# Designing a nanobody against a peroxiredoxin

The target is a thioredoxin-dependent peroxiredoxin from Verrucomicrobiota.

Target sequence: MKLKIGDRAPEFRATAISGKYGAGQEVKLSDFRGEHVILYFYPKDNTPGCTTQACDLRDAWEEVKGSAQIFGVSVDSTASHQKFIDKFRLPFPLLSDSDKTLMKSYGVWVKKNFLGKKYMGTERTTFIIDPKGRIAKIFRKVKPNEHIDLLRQSIGHENSCEEKSGPERKSKRDRVQKK

Starting nanobody, numbered sequentially along the chain: QVQLVESGGGLVQAGDSLRLSCAASGRTSGINFRAWFRQAPGKEREFVAAIASYFSSTYYADSVRGRFTISKDNAKNTVNLRMNSLKSEDTAIYYCAALARRGNPDLEDPKDYDYWGQGTQVTVSS

Here is the predicted structure of the unmutated complex.
């Protein structure tokens, strides 16, 4: 069954590694009511595409970390996640879904075909879940090198005018009289 | 540290539309939600609509769903409430509010909001 925007996001319970969760703590989706949650599903730790995706998120972390609780999700063990985090200095947590419960409930454990051989695997998908636990956005079949730009576009950039030095929001562009 | 100023209130006829604006100034980077509440004479302040600072998620009271639209303009740091198909029961002082980041807030509970504007009167005559 394919989830749609507006659907209630399936509840989950999974071990989160690193970030504020250290060597592992159990988390549930319902723990994060009042915040946006980003779940990005990827096939396997320490592979080229998954590493690109994770490192791009790491490199933009200061920009995106305030917008949501962000988790990477794969079928790898907690031990594998810890090695992946340590190797690439990932500042965000990873969820271990070794029994595939989370992936199946989100509909991202799908049939794949490689050289005529059929097998089950993870469809690289990102869900943005709103503060009431409903699906706000879905990016399916994500290309690793495009993932961070998709996130940036979705966040709706908090207005940085008030984040510039000083409290004034005077625009020099207005003084140039473009309008 | 956040100041909120409403504008756009006034007297209109039933069935008319009206647009309220809320300008924010100060240190707004920690604000997770901007919202509108209203208070009719003799009644408790009630939730109208909210918008998240990120991802533009919107929330509405049932009494206004489909008639009112909350939106934001990040460049001007304003939040707007377009009110269509106004009814006499929409008559109230409309307050803009802001909620700083916290776990599990009740978006409809005015006690969860940290900053408030002074209010703008909306009067809908029959």
């Amino acid at each position: 069954m394919k989830l749609k925007i507006g659907d209630r996001a399936p509840e989950f319970r999974a071990t989160a590694i690193s970030g504020k969760y250290g060597a592992g703590q159990e988390v549930k989706l319902s723990d994060f009511r009042g915040e946006h949650v980003i779940l990005y599903f990827y096939p396997k730790d320490n592979t080229p595409g998954c590493t690109t995706q994770a490192c791009d998120l790491r490199d933009a972390w200061e920009e995106v970390k305030g917008s949501a609780q962000i988790f990477g999700v794969s079928v790898d063990s907690t031990a594998s996640h810890q090695k992946f985090i340590d190797k690439f200095r990932l500042p965000f947590p990873l969820l271990s879904d070794s029994d595939k419960t989370l992936m199946k409930s989100y509909g991202v454990w799908v049939k794949k075909n490689f050289l005529g051989k059929k097998y089950m695997g993870t469809e690289r998908t990102t869900f943005i879940i709103d503060p009431k636990g409903r699906i706000a956005k879905i990016f399916r079949k994500v290309k690793p090198n495009e993932h961070i730009d998709l996130l940036r576009q979705s966040i709706g950039h908090e207005n940085s005018c008030e984040e510039k030095s000083g409290p004034e929001r005077k625009s020099k562009r207005d003084r140039v009289q473009k309008k | 540290q956040v100041q909120l100023v409403e504008s756009g209130g006034g007297l209109v006829q039933a069935g008319d539309s009206l647009r309220l604006s809320c300008a924010a100034s100060g240190r707004t980077s920690g604000i997770n939600f901007r919202a509108w509440f209203r208070q009719a004479p003799g009644k408790e302040r009630e939730f109208v609509a909210a918008i998240a600072s990120y991802f533009s998620s919107t929330y509405y009271a049932d009494s206004v769903r489909g008639r009112f639209t909350i939106s934001k303009d990040n460049a001007k740091n304003t939040v707007n409430l377009r009110m269509n198909s106004l009814k006499s029961e929409d008559t109230a002082i409309y307050y803009c509010a802001a909620l700083a980041r916290r776990g599990n807030p009740d978006l409809e509970d005015p006690k969860d909001y940290d900053y408030w504007g002074q209010g703008t009167q909306v009067t809908v005559s029959s």

Every structure and outcome here comes from modelling the complex and judging its fit by computer, not from measurement.

## Candidate 1

Q: With the starting nanobody as the template, what does F55L + E108D, in CDR2 and CDR3, do?

A: Predicted affinity is lower, and the template stays. Binder F55 nestles among target H36, I38, S67, A68, I128, S154 and I155, while binder E108 only grazes target K132. The candidate cannot be placed reliably. Leucine may fill that partly hydrophobic pocket less well, though the two mutations are not separated.

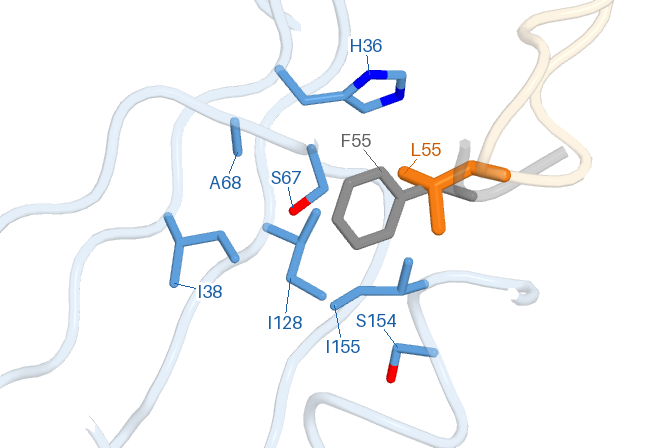
F55L laid onto the template's pose near target H36, I128 and I155, with the old side chain gray, the new one orange and target residues blue. Dashes in these pictures mark polar contacts in a single prediction; only those that persist from model to model count as bonds in the text.

## Candidate 2

Q: What happens with S57R in CDR2?

A: It lowers predicted affinity and is dropped. The template's serine hydrogen-bonds to target H36, whereas the arginine version has no dependable binding geometry. A long, positive side chain may be a poor match for a spot that accommodates a short, polar one.

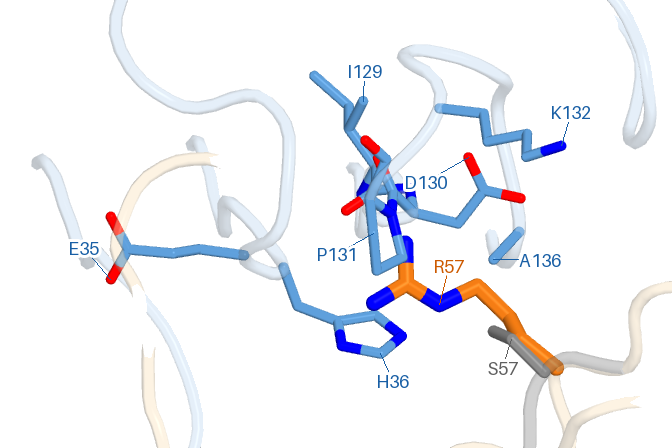
S57R laid onto the template's pose, with target H36, D130 and K132.

## Candidate 3

Q: Does removing a CDR3 charge through D109N matter?

A: Yes, predicted affinity is lower, so D109 stays. This aspartate has no consistent contact with the target, and the candidate's placement is uncertain. The contacts do not explain the loss.

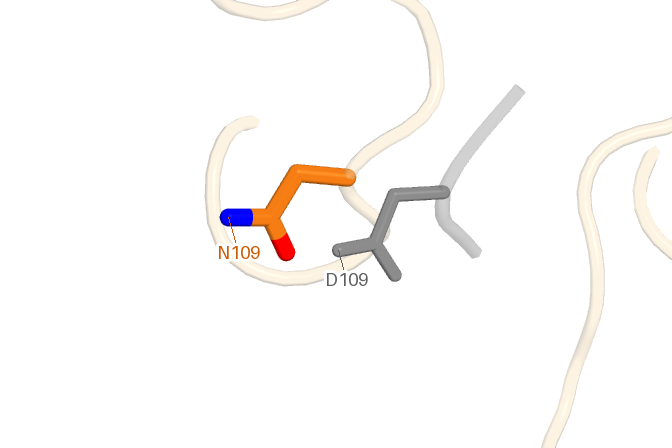
D109N, with no target residue near enough to draw.

## Candidate 4

Q: How does R101N in CDR3 fare?

A: Its predicted affinity is lower, leaving the template unchanged. Binder R101 forms a salt bridge with target E35 and a hydrogen bond to the backbone of target G66. No trustworthy complex emerges with asparagine, which lacks the charge and probably the reach to do both jobs.

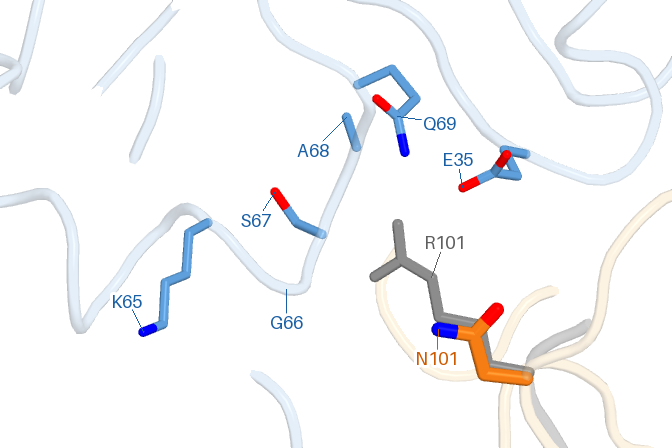
R101N laid onto the template's pose, with target E35, G66 and A68.

## Candidate 5

Q: What comes of N32A + P105S, in CDR1 and CDR3?

A: Predicted affinity is much higher, and this becomes the template. Binder position 32 only brushes target G34 before and after. Binder P105 rests against that glycine, while S105 makes backbone-to-backbone hydrogen bonds with target R33 and G34.

The nanobody also shifts: its R19 gains a salt bridge with target E162, and its F33 and R101 settle against target H36 and E35, respectively. Serine has a backbone NH that proline lacks, which plausibly helps the chains pair, but neither mutation can be credited alone.

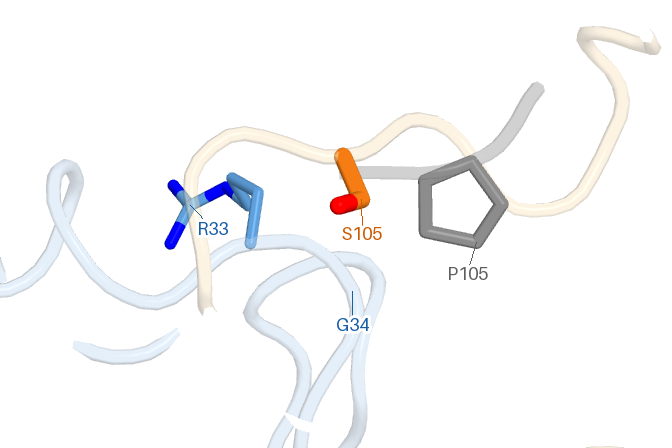
P105S beside target R33 and G34.

## Candidate 6

Q: What if S56Y adds an aromatic ring to CDR2?

A: The result is lower predicted affinity, and S56 is retained. The serine has no lasting target contact, and tyrosine merely skims target E158 and N159. As the binder moves, its R19, F33 and Y59 lose their respective contacts with target E162, H36 and P131. The added bulk seems to disturb more than it contributes.

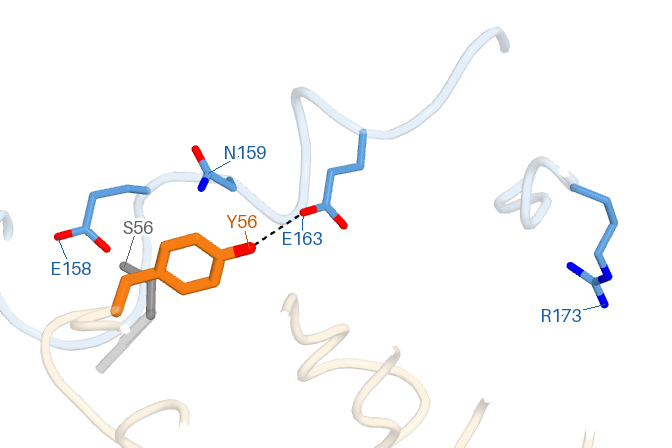
S56Y with target E158, N159 and E163.

## Candidate 7

Q: What follows when F55G removes a CDR2 side chain?

A: Predicted affinity is much lower, so the template stands. Binder F55 lies against target H36, S67, I128, S154 and I155, and the glycine version finds no convincing placement. Glycine presumably leaves the pocket empty and may also loosen the loop.

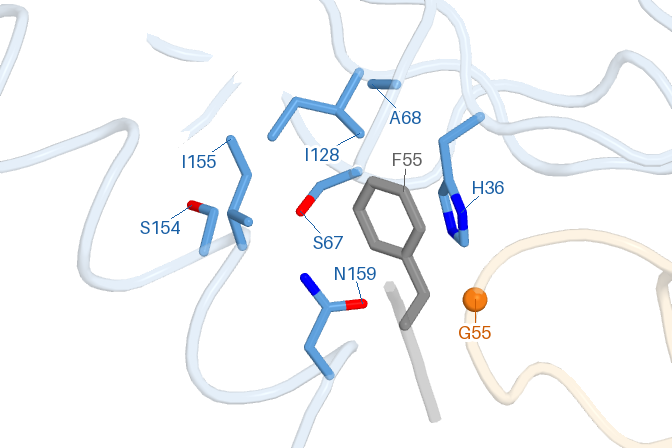
F55G with target H36, S67, I128 and I155.

## Candidate 8

Q: How does F55W + L107V, in CDR2 and CDR3, compare?

A: This pair has much lower predicted affinity and is discarded. Binder W55 keeps phenylalanine's partners, reaches target I38, and hydrogen-bonds to target H36 and the S67 backbone. However, binder L107 leans on target P131, which the shorter valine hardly reaches. In the shifted complex, binder F33 also loses target H36, and binder Y59 loses target P131.

Either mutation could be responsible. New contacts at one position do not guarantee a better interface overall.

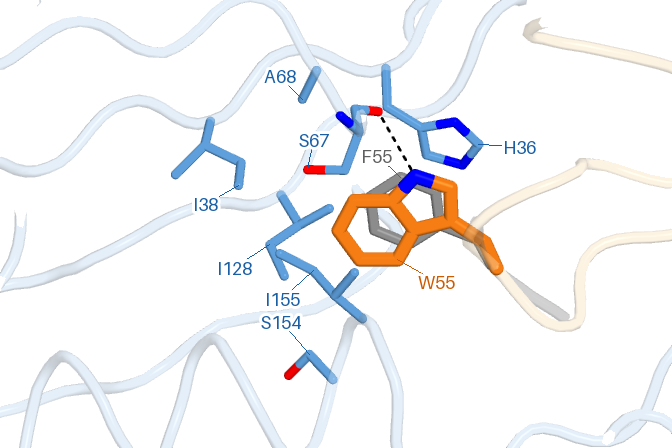
F55W among target H36, I38, S67 and I128.

## Candidate 9

Q: What is the effect of F33N + R101P, in CDR1 and CDR3?

A: Predicted affinity comes out lower, and neither mutation is kept. Binder position 33 trades ring contacts with target H36 and P131 for a hydrogen bond to the target G34 backbone. Binder P101 still touches target E35, but loses arginine's salt bridge and its hydrogen bonds to the backbone of target K65, G66 and A68. Losing that network is a likely cost, although F33N may contribute.

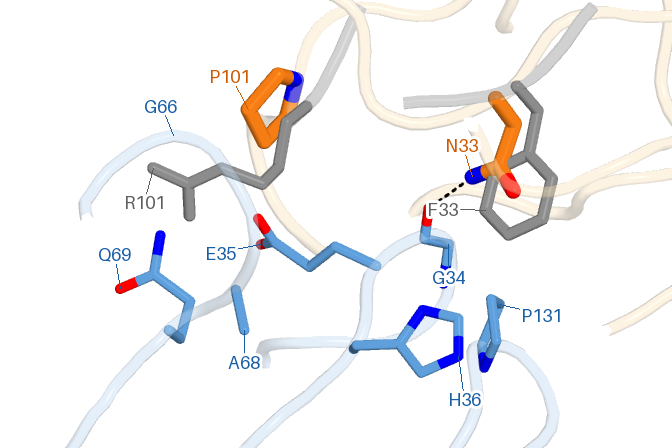
F33N + R101P with target G34, E35, H36, G66 and P131.

## Candidate 10

Q: What does a negative charge in CDR2, through S57D, bring?

A: It brings higher predicted affinity, and S57D joins the template. Binder S57 has only a glancing contact with target H36 at this stage, while aspartate hydrogen-bonds to it as the pose adjusts. A short hydrogen-bond acceptor appears to suit this histidine, which also fits the loss with arginine.

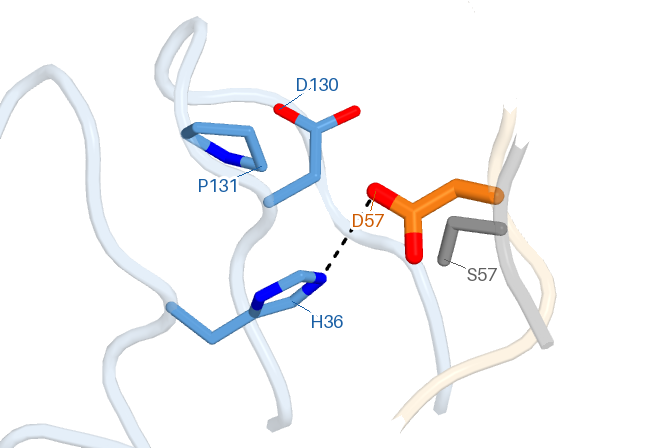
S57D with target H36, D130 and P131.

## Candidate 11

Q: How does the design respond to Y54H in CDR2?

A: Predicted affinity is lower, so tyrosine remains. Binder Y54 covers target G66 and S67. Histidine keeps S67 and makes a backbone hydrogen bond with target G156, but gives up G66. The accompanying shift presses binder D57 against target H36 and brings it near target D130, where repulsion between the acids may add to the cost.

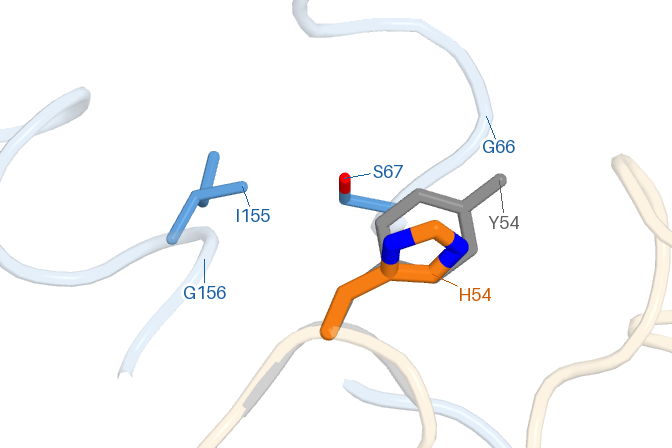
Y54H with target G66, S67 and G156, the template laid onto the new pose.

## Candidate 12

Q: What happens when G103Q adds a side chain in CDR3?

A: The candidate is lower in predicted affinity and is set aside. Glutamine preserves glycine's backbone hydrogen bond to target E35 and adds contacts with target D31 and F32. Yet the binder moves, and its R101 loses the hydrogen bond to the target A68 backbone. Glycine may allow a loop shape that positions the arginine better.

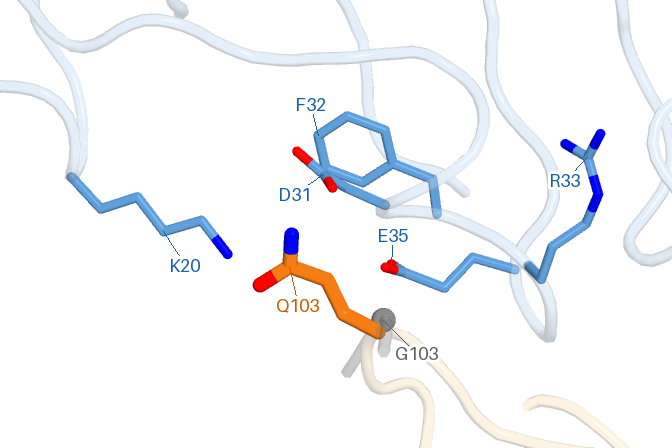
G103Q with target D31, F32 and E35.

## Candidate 13

Q: Does Y54F, which removes a hydroxyl from CDR2, make a difference?

A: It does: predicted affinity is lower, and Y54 stays. Both rings contact target G66 and S67, so the local contacts offer no explanation. As with Y54H, the pose changes and binder D57 approaches target D130. Tyrosine may favor an orientation that holds these like charges apart.

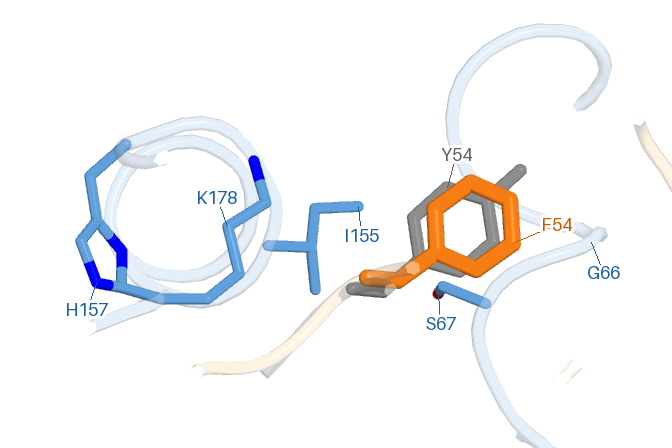
Y54F with target G66, S67 and I155.

## Candidate 14

Q: Where does F55P + L99M, in CDR2 and CDR3, lead?

A: It leads to much lower predicted affinity, and the template holds. Binder F55 occupies the pocket around target I128 and I155, while binder L99 scarcely meets target G34. The candidate has no reliable pose. Losing the ring and constraining the backbone with proline is a plausible cause, but L99M is not tested alone.

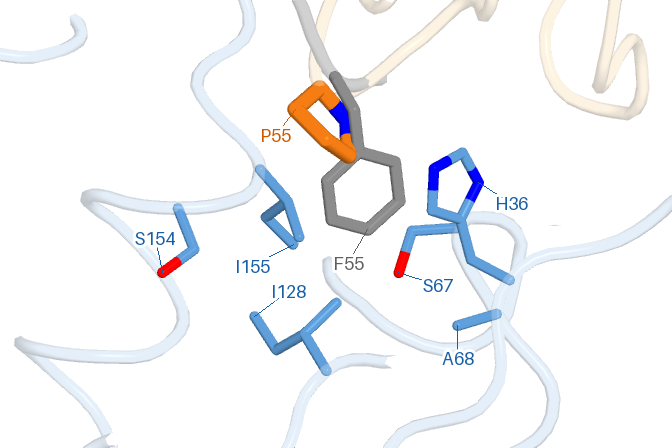
F55P laid onto the template's pose, with target H36, I128 and I155.

## Candidate 15

Q: What about R101T + N104Y, both in CDR3?

A: Predicted affinity is much lower, and both are left behind. In the template, R101 links target E35 to the backbone of target K65, G66 and A68, while binder N104 pairs its backbone with target D31 and R33. How the candidate would sit is unclear. Threonine cannot replace the salt bridge, and tyrosine might crowd the backbone pairing, but their shares are unknown.

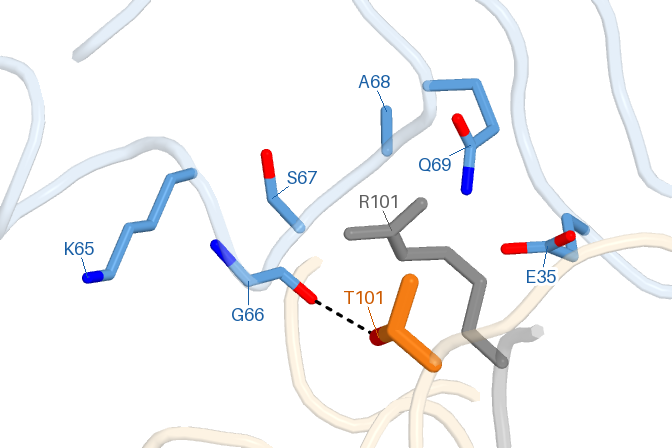
R101T with target E35, K65, G66 and A68.

## Candidate 16

Q: How does F33L in CDR1 turn out?

A: Predicted affinity is higher, making this the template. Leucine keeps phenylalanine's contact with target P131 but releases target H36. The binder resettles so that its A32 meets target E35, its Y54 meets target I155, and its Y59 hydrogen-bonds to target D130, while its Y59 and L107 leave target P131. A smaller hydrophobic side chain may let the surrounding residues seat better.

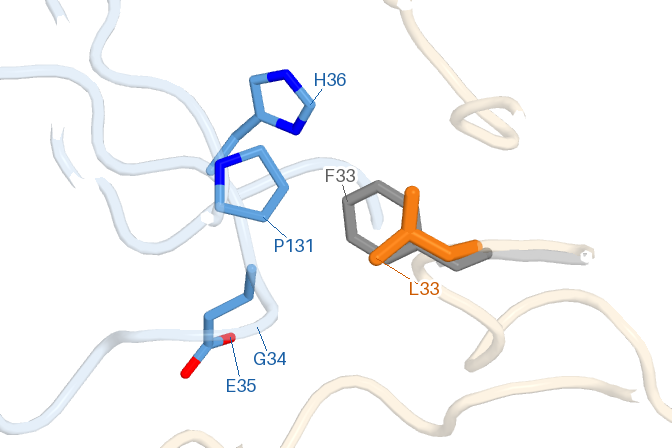
F33L with target G34, E35, H36 and P131.

## The resulting design

The best design is candidate 16, which carries N32A + F33L + S57D + P105S. Its predicted affinity is much higher than that of the starting nanobody, and its interface is modelled with confidence.

Final sequence: QVQLVESGGGLVQAGDSLRLSCAASGRTSGIALRAWFRQAPGKEREFVAAIASYFSDTYYADSVRGRFTISKDNAKNTVNLRMNSLKSEDTAIYYCAALARRGNSDLEDPKDYDYWGQGTQVTVSS

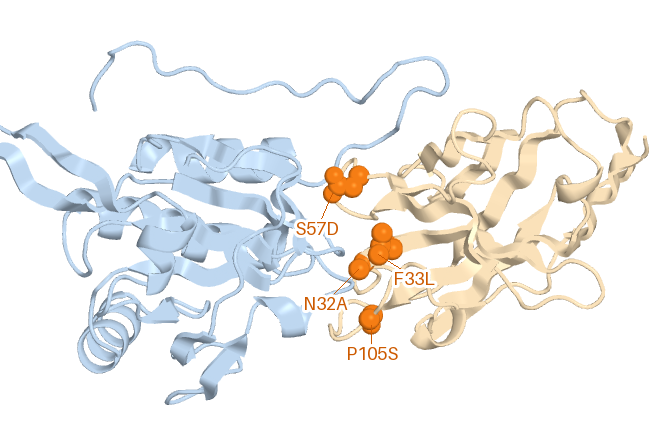
The whole final complex, with the target pale blue, the binder pale orange and side chains that differ from the start as orange spheres.

## What this target wants from a binder

In CDR2, the predictions favor phenylalanine at binder position 55, filling the pocket lined by target H36, I128 and I155. Beside it, they prefer tyrosine at 54, over target G66 and S67, and a short acceptor, aspartate, at 57, facing target H36.

In CDR3, they favor the length and charge of R101, which joins target E35 to the backbone around target G66. Binder G103, N104 and S105 use their own backbones to hydrogen-bond along the target stretch from D31 to E35. The evidence for S105 comes only together with A32 in CDR1, where leucine at 33 is preferred against target P131.

Other modelled contacts are not tested individually. Binder Y59 hydrogen-bonds to target D130, binder E108 forms a salt bridge with target K132, and binder framework residues K72 to N74 run alongside target H157 to S160.

The predictions argue against replacing binder F55, Y54 or R101, placing arginine at 57, adding bulk at 56 or 103, and neutralizing D109. They also appear to disfavor poses that bring binder D57 close to target D130, or that gain a local contact at the expense of the R101 network.